Fitting a minibinder to a ParB/Sulfiredoxin domain

An exposed strand edge poses a double chemical problem: its backbone needs hydrogen-bond partners, while the greasy and charged side chains around it need suitable neighbors. Here that site belonged to a ParB/Sulfiredoxin domain-containing protein from the TACK group, paired with an 86-residue minibinder. All structures and binding effects were computed rather than measured, and may be mistaken.

Target sequence: MTVFVLEILLLDISNLLSHENVVKDRVASLSSRILRDGFIKKAIAVDKSSFVVLDGHHRVEAARKIGLRRIPAIVLDYSSERVIVTPYNIRKEDVIRAALEGKRFPPKTTRHMISLEGHLFHISRIEPDVRLDIKALR

Starting binder: MDELDDDDDDDEAYLADFELIAEAPSRLILEVSEDGGSARVEIRPDPDGITIEFYRDPNVGGSPDVILRFFQLAWARAERFIRRRR

Co-folded model of the target and the binder:
Amino acid sequence: MTVFVLEILLLDISNLLSHENVVKDRVASLSSRILRDGFIKKAIAVDKSSFVVLDGHHRVEAARKIGLRRIPAIVLDYSSERVIVTPYNIRKEDVIRAALEGKRFPPKTTRHMISLEGHLFHISRIEPDVRLDIKALR
Amino acid sequence: MDELDDDDDDDEAYLADFELIAEAPSRLILEVSEDGGSARVEIRPDPDGITIEFYRDPNVGGSPDVILRFFQLAWARAERFIRRRR
Repeated sequence: MTVFVLEILLLDISNLLSHENVVKDRVASLSSRILRDGFIKKAIAVDKSSFVVLDGHHRVEAARKIGLRRIPAIVLDYSSERVIVTPYNIRKEDVIRAALEGKRFPPKTTRHMISLEGHLFHISRIEPDVRLDIKALR
Repeated sequence: MDELDDDDDDDEAYLADFELIAEAPSRLILEVSEDGGSARVEIRPDPDGITIEFYRDPNVGGSPDVILRFFQLAWARAERFIRRRR
């Protein structure tokens, strides 16, 4: 019996759709750190059907800024009841629509959670430490 | 016993918590056990990524934190398995 399935892929950054704006200073500091380290530490989270970014917007923009083509991502079914967006006044439909229409939310508007055996965790808890060399992501 | 450092091989000490169930070019099956629970993990490489299937009997016990810990361990093993096959 499968408890859950996790897919981890290298995705083309050009195919990703952001639903939330980023903080420019944080993008700058993160891009500098990635260049210094020579690798991206953690995968982002993305919806399987729409390629909307669920978590990791700053990592996406930092990767784009330093010229990477691909980024490691966990690929989830956003329609699943296991994936929860907060605050509760924001619906998954609103997140998808914002991304598709290019009308991104302000930074820090949404938080995505994953439900595992009745417990809620921030979705970053299932983003693996991939430590991928940026040369492999160009 | 003359042990040479293979530049491509890492220390297998990180795998002490895993029991190897099956290993083939297309998949790796492990059993992970700790106090309070166990899980079976199947790792399948494909051209564009990796699929990790986590399955356990919820009636065996263990906390959700065990699932998260097993996932991190499974990922470390999956990365090593795929690196050796490519």

In the starting model, the binder's fourth strand ran along that edge, with I50, I52 and F54 making backbone hydrogen bonds to target I8, L6 and F4. Binder R56 formed a salt bridge with target E117. From the binder's second helix, L68, F71 and W75 covered a largely hydrophobic surface that included target L6, I8, F121, I126 and P128. This binder was the initial reference, and each design was built from and compared with the reference of the moment.

E53Q+Y55W scored about level with the reference and was not kept. On the binder's pairing strand, glutamine retained the glutamate's contact with target V5 and added V3, while tryptophan lay against target M1 and V3 just as tyrosine had. The larger ring found no new partner.

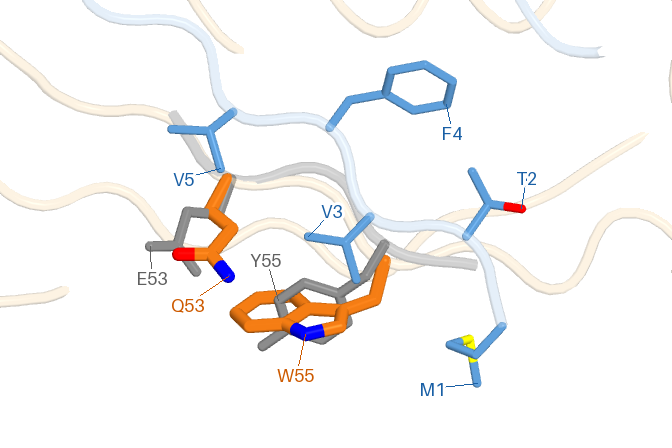
Binder Y55W and E53Q beside target M1 through V5, with old side chains gray, new ones orange and target residues blue. Each close-up shows one of several predicted models, with close polar atoms joined by dashes; the text goes by what most predictions agree on, which may be fewer bonds.

Y55M+F71W left predicted binding essentially unchanged, so the reference stayed. Methionine preserved the contacts with target M1 and V3. In the helix, W71 kept the phenylalanine's partners, target L6, I126 and P128, while reaching I8 and hydrogen-bonding to the I126 backbone. These extra contacts brought no net benefit.

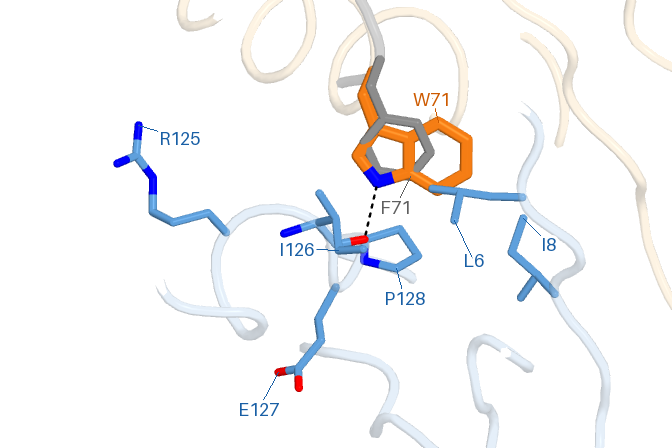
Binder F71W among target L6, I8, I126 and P128.

With Y55T+L68Q, the modelled interaction held about steady, and the pair was set aside. Threonine touched target M1 but lost V3. Binder L68 had rested against target L116, F121 and R125; glutamine kept only R125, now with a hydrogen bond, and binder D65 gained a salt bridge to the same arginine. New polar contacts may have offset the lost hydrophobic packing, or one swap may have masked the other.

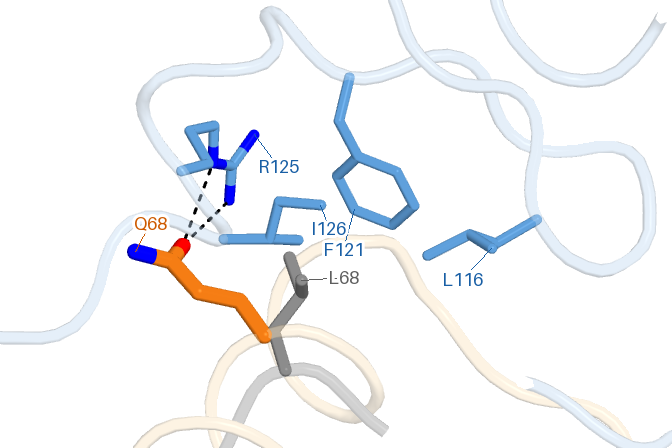
Binder L68Q near target L116, F121 and R125.

Q72N made no appreciable difference in silico and was not adopted. Glutamine had only grazed target R125 and the stretch from E127 to D129, and the shorter asparagine still skimmed that stretch. Exchanging amides at the rim probably changed little of the chemistry.

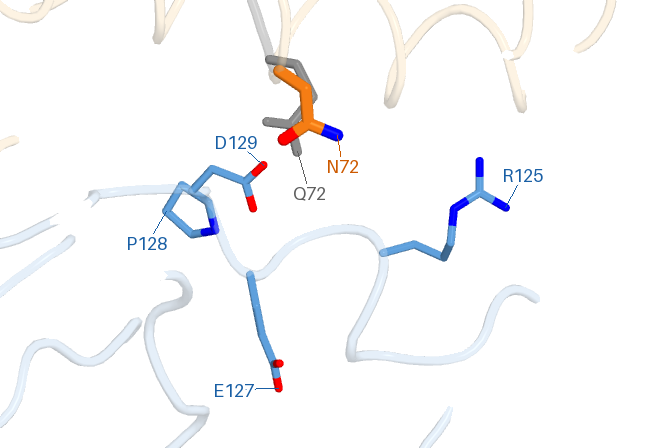
Binder Q72N beside target R125, E127, P128 and D129.

D48P+T51N scored below the reference and was dropped. Binder D48 had lain loosely by target I8, L9 and L10, and T51 by V5, L6 and E7. The new complex could not be modelled reliably. Proline restricts the backbone and lacks an amide hydrogen, so it may have disturbed the entry to the pairing strand, though asparagine's poorer strand preference could also have contributed.

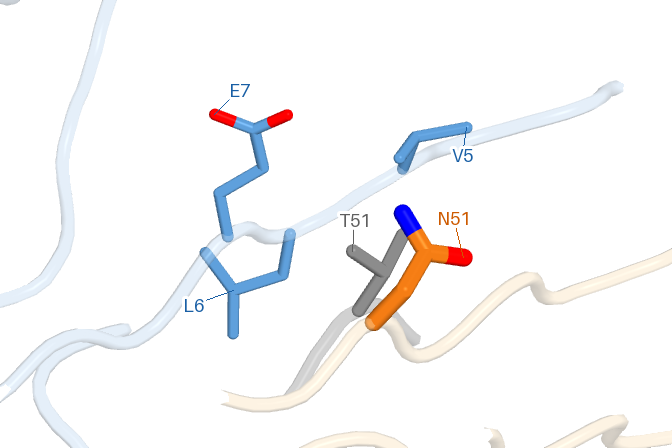
Binder T51N across from target V5, L6 and E7.

Y55E+R56S was predicted to weaken binding and went no further. It removed both the ring lying on target M1 and V3 and the arginine paired with target E117, and no dependable binding arrangement emerged. Short, neutral serine cannot replace a salt bridge, a plausible cause that this pair did not isolate.

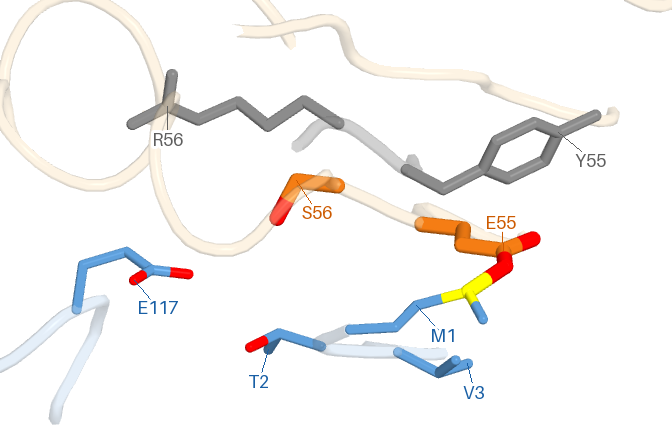
Binder R56S and Y55E near target M1, V3 and E117.

F71M+W75H outperformed the reference in silico and replaced it. Methionine kept target L6 and I126, gave up P128 and reached F4. Histidine retained the tryptophan's packing against target I8, P128 and V130, but lost D129, including the hydrogen bond to its backbone. A flexible chain and a smaller ring may have seated the helix more comfortably, although neither swap could be credited alone.

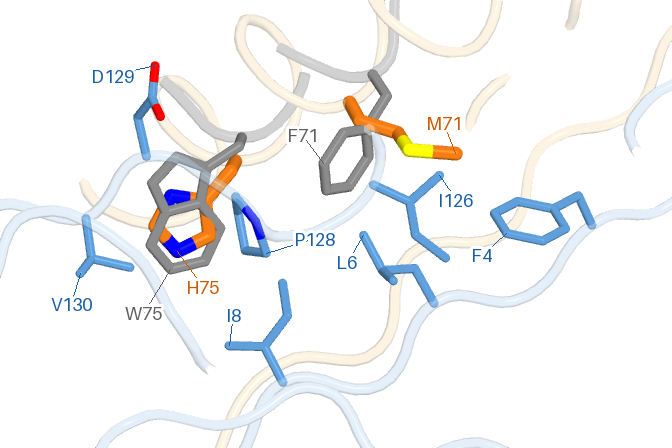
Binder W75H and F71M against target F4, L6, I8, I126, P128 and V130.

The modelled interaction got weaker with I52V+P58G, which was discarded. Binder I52 had paired through its backbone with target L6, and P58 in the current reference touched target E117. The variant's placement was too uncertain to read new contacts. Valine can make the same backbone bonds, so lost side-chain bulk or a floppier glycine loop seemed likelier explanations.

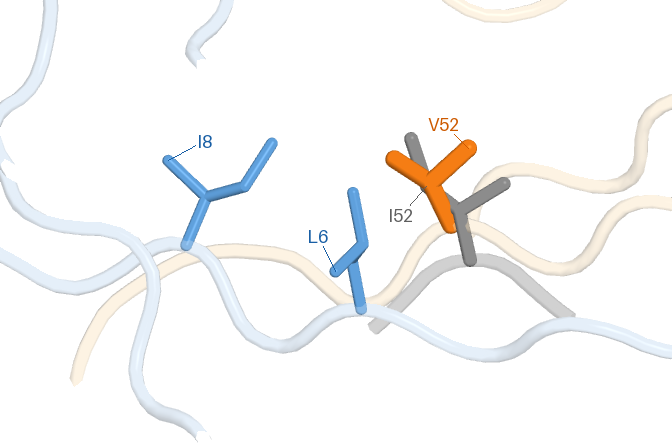
Binder I52V beside target L6 and I8.

L68H+Q72R scored far below the reference and was rejected. Leucine had nestled against target F121 and R125, while Q72 only brushed target D129; afterwards there was no trustworthy model of the complex. A rigid, polar histidine may have fitted the leucine's space poorly, or the added arginine may have been unwelcome near target R125.

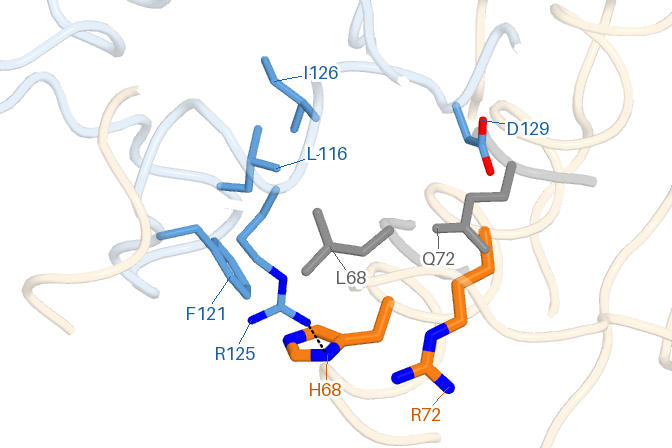
Binder L68H and Q72R near target F121, R125 and D129.

Y55T alone was predicted to strengthen binding and joined M71 and H75 in the reference. Tyrosine had leaned on target V3, whereas threonine made only glancing contact with M1, T2 and V3. Elsewhere, binder E53, P64 and D65 gained contacts with target V3, E117 and F121, respectively. Threonine's branched side chain favors strands and may have helped the neighboring segments settle. This also suggested that L68Q had hidden a benefit earlier, though the helix had changed since.

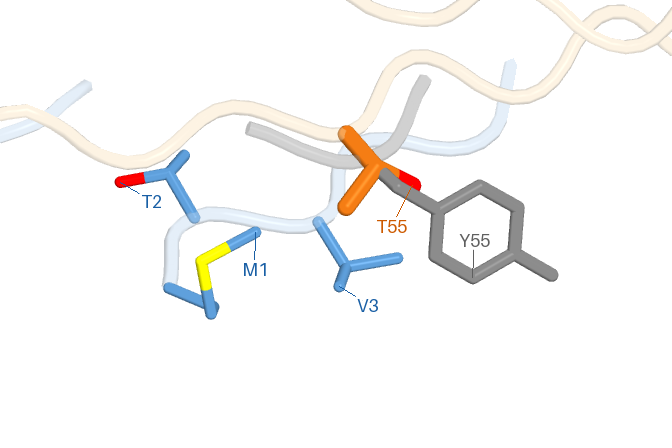
Binder Y55T alongside target M1, T2 and V3.

D5N+L68D was predicted to bind far more weakly and was abandoned. Binder D5 had no lasting target contact, which pointed suspicion at the loss of leucine against target F121 and R125. No reliable pose remained. Even with an arginine nearby, a short carboxylate would probably be costly to strip of water beside the phenylalanine ring.

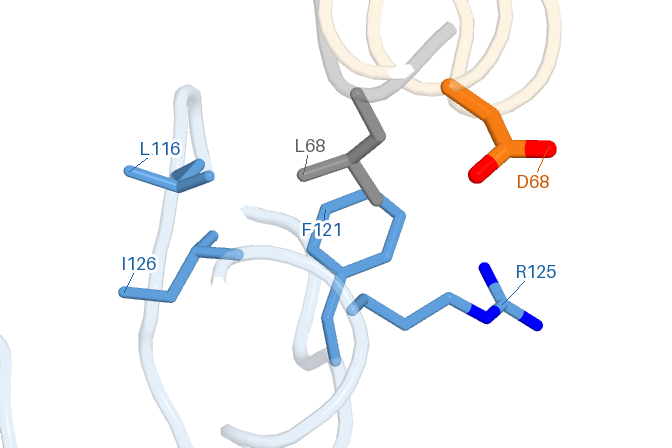
Binder L68D facing target L116, F121, R125 and I126.

R56I underperformed severely in silico, so arginine stayed. R56 had supplied both a backbone hydrogen bond to target T2 and the salt bridge to E117, and with isoleucine the binder could not be placed with confidence. Because isoleucine suits strands well, this single swap suggested that arginine's charge and reach were what mattered.

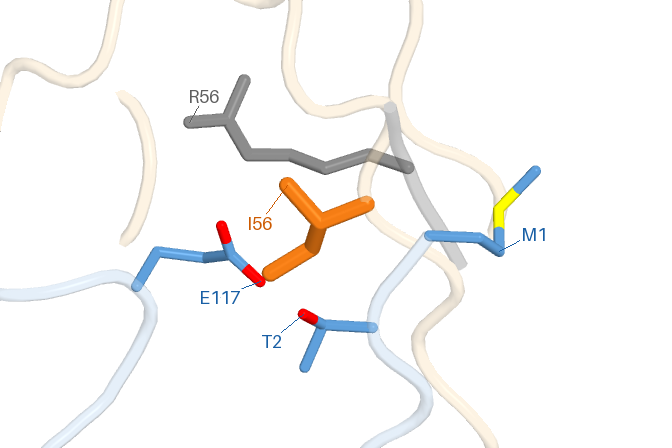
Binder R56I near target M1, T2 and E117.

D6E+R56S made the modelled interaction much weaker and was not kept. Binder D6 had no steady partner, while serine again removed the charge facing target E117. The resulting complex was too uncertain to interpret, but the outcome agreed with the other replacements of R56.

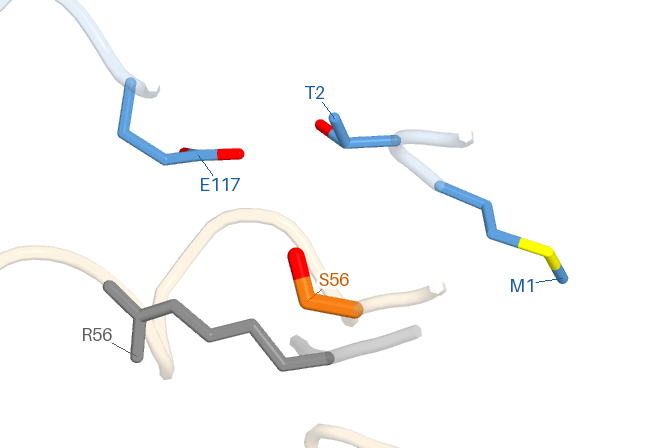
Binder R56S beside target M1, T2 and E117.

G49M+P58H scored far below the reference, which stood. Where glycine had scarcely met target I8 and L9, methionine lay against E7 and L9, and histidine kept the proline's contacts with target M1 and E117. The contacts did not explain the loss. Both swaps removed residues with unusual backbone preferences, so strain in the binder's loops was one possibility.

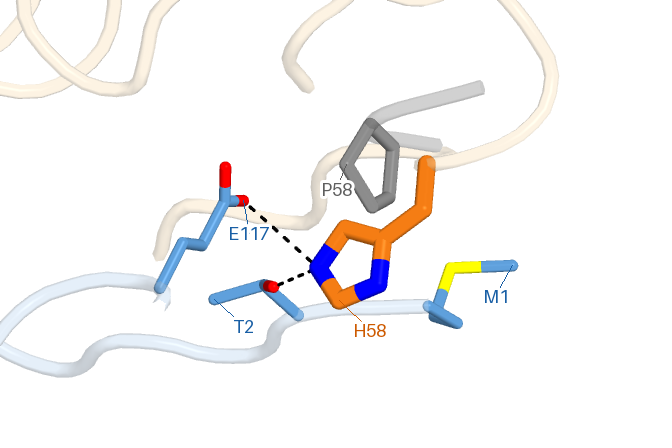
Binder P58H next to target M1, T2 and E117.

E3Q+D48F underperformed in silico and was dropped. Binder position 3 had no stable target contact before or after, and phenylalanine at 48 merely skirted target I8, L9 and L10, as aspartate had. The ring added hydrophobic surface without finding firm packing, though the contacts offered no clear cause for the decline.

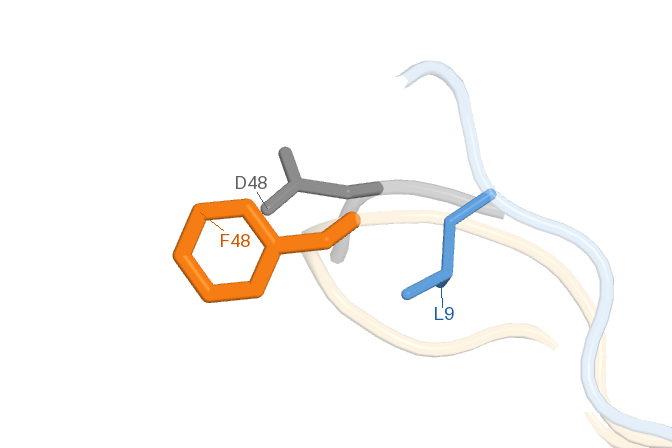
Binder D48F near target L9.

D48L+T51R was predicted to bind more tightly and became the reference. Both positions had been only lightly engaged. Now leucine rested on target L9 and made a backbone hydrogen bond with L10, while arginine lay along target V5 and E7 and formed a salt bridge with E7. Binder D46 also reached target L9 and M71 reached L116, although some contacts from binder P64, D65 and Q72 disappeared. Longer strand pairing and the new charge pair probably outweighed those losses, in unknown shares.

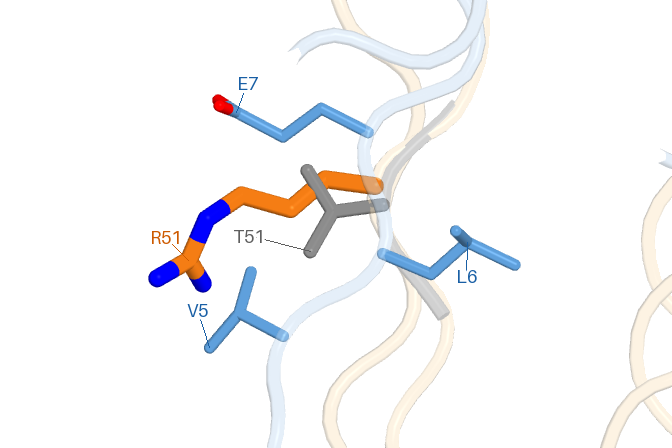
Binder T51R opposite target V5, L6 and E7.

With F54L+E79Q the modelled interaction got stronger, and both swaps entered the reference. Leucine kept the backbone bond to target F4 but lost the phenylalanine's packing against it. Binder I67 now contacted that ring, and M71 gained target L6. Glutamine at 79 stayed peripheral, brushing target D129 as well as V130. The smaller residue at 54 may have let the helix pack better, or removing a negative charge near D129 may have eased repulsion.

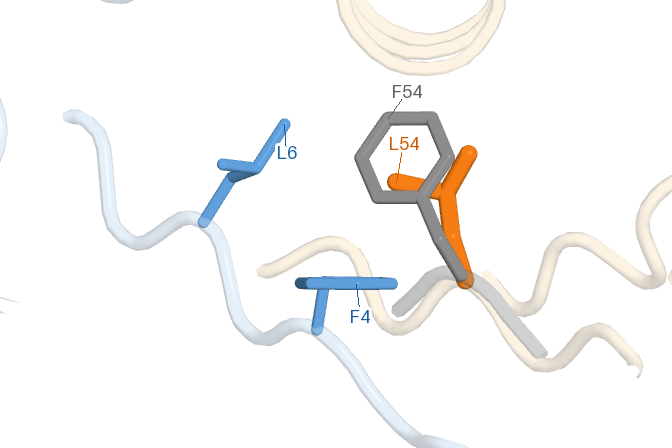
Binder F54L beside target F4 and L6.

A78L was predicted to weaken binding greatly and was rejected. Alanine had made no steady target contact, and leucine only grazed target I8, P128, D129 and V130. The binder shifted, gaining some packing elsewhere but losing the contacts of D46 and L48 with target L9 and the backbone bond to L10. The added bulk probably displaced that end of the paired strand.

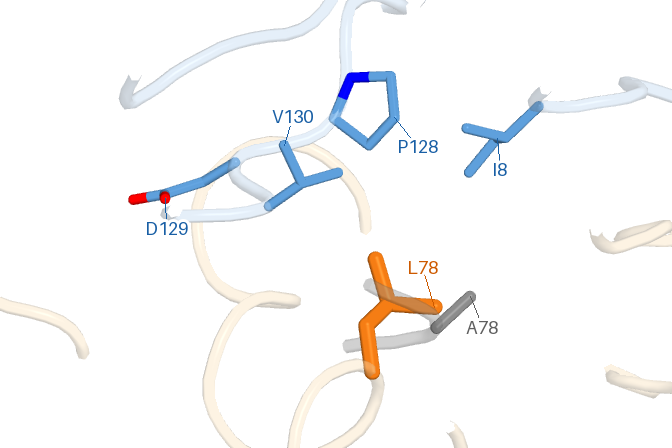
Binder A78L near target I8, P128, D129 and V130, with the old binder overlaid on the new pose.

The best design overall carried D48L+T51R+F54L+Y55T+F71M+W75H+E79Q. It scored far above the starting binder, and its interface was predicted with confidence.

Final binder: MDELDDDDDDDEAYLADFELIAEAPSRLILEVSEDGGSARVEIRPDPLGIRIELTRDPNVGGSPDVILRFMQLAHARAQRFIRRRR

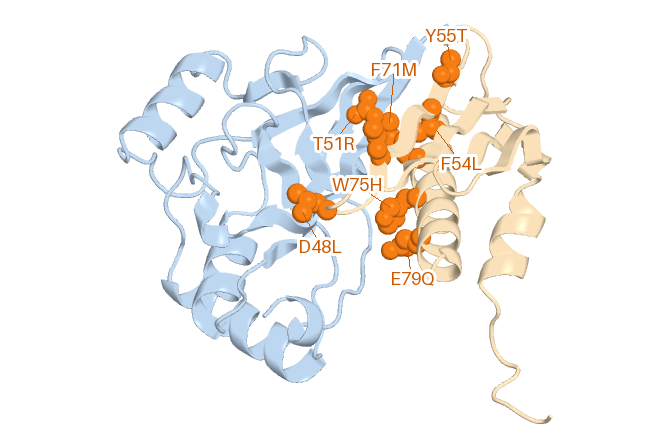
The whole final complex, with the target pale blue, the binder pale orange and side chains that differ from the start as orange spheres.

The predictions favored a long paired strand, with binder positions 48, 50, 52, 54 and 56 hydrogen-bonded to the backbone of target L10, I8, L6, F4 and T2. Arginine at binder 56, facing target E117, was the clearest side-chain preference, and threonine at 55 improved on tyrosine by itself. Leucine at 48 against target L9 and arginine at 51 against E7 were favored together, although that arginine also lay near the like charge of target K48.

On the helix, the models favored moderately sized side chains: leucine at binder 68 against target F121 and R125, flexible methionine at 71 over F4, L6, L116 and I126, and a compact histidine ring at 75 against I8, P128 and V130. Binder M71 and H75 were supported only as a pair, as were L54 and Q79. The predictions argued against removing R56 or putting a bulky leucine at 78 and, less directly, against aspartate or histidine at 68, proline or phenylalanine at 48, and replacing G49 or P58. They gave no consistent reward for larger rings or extra contacts alone.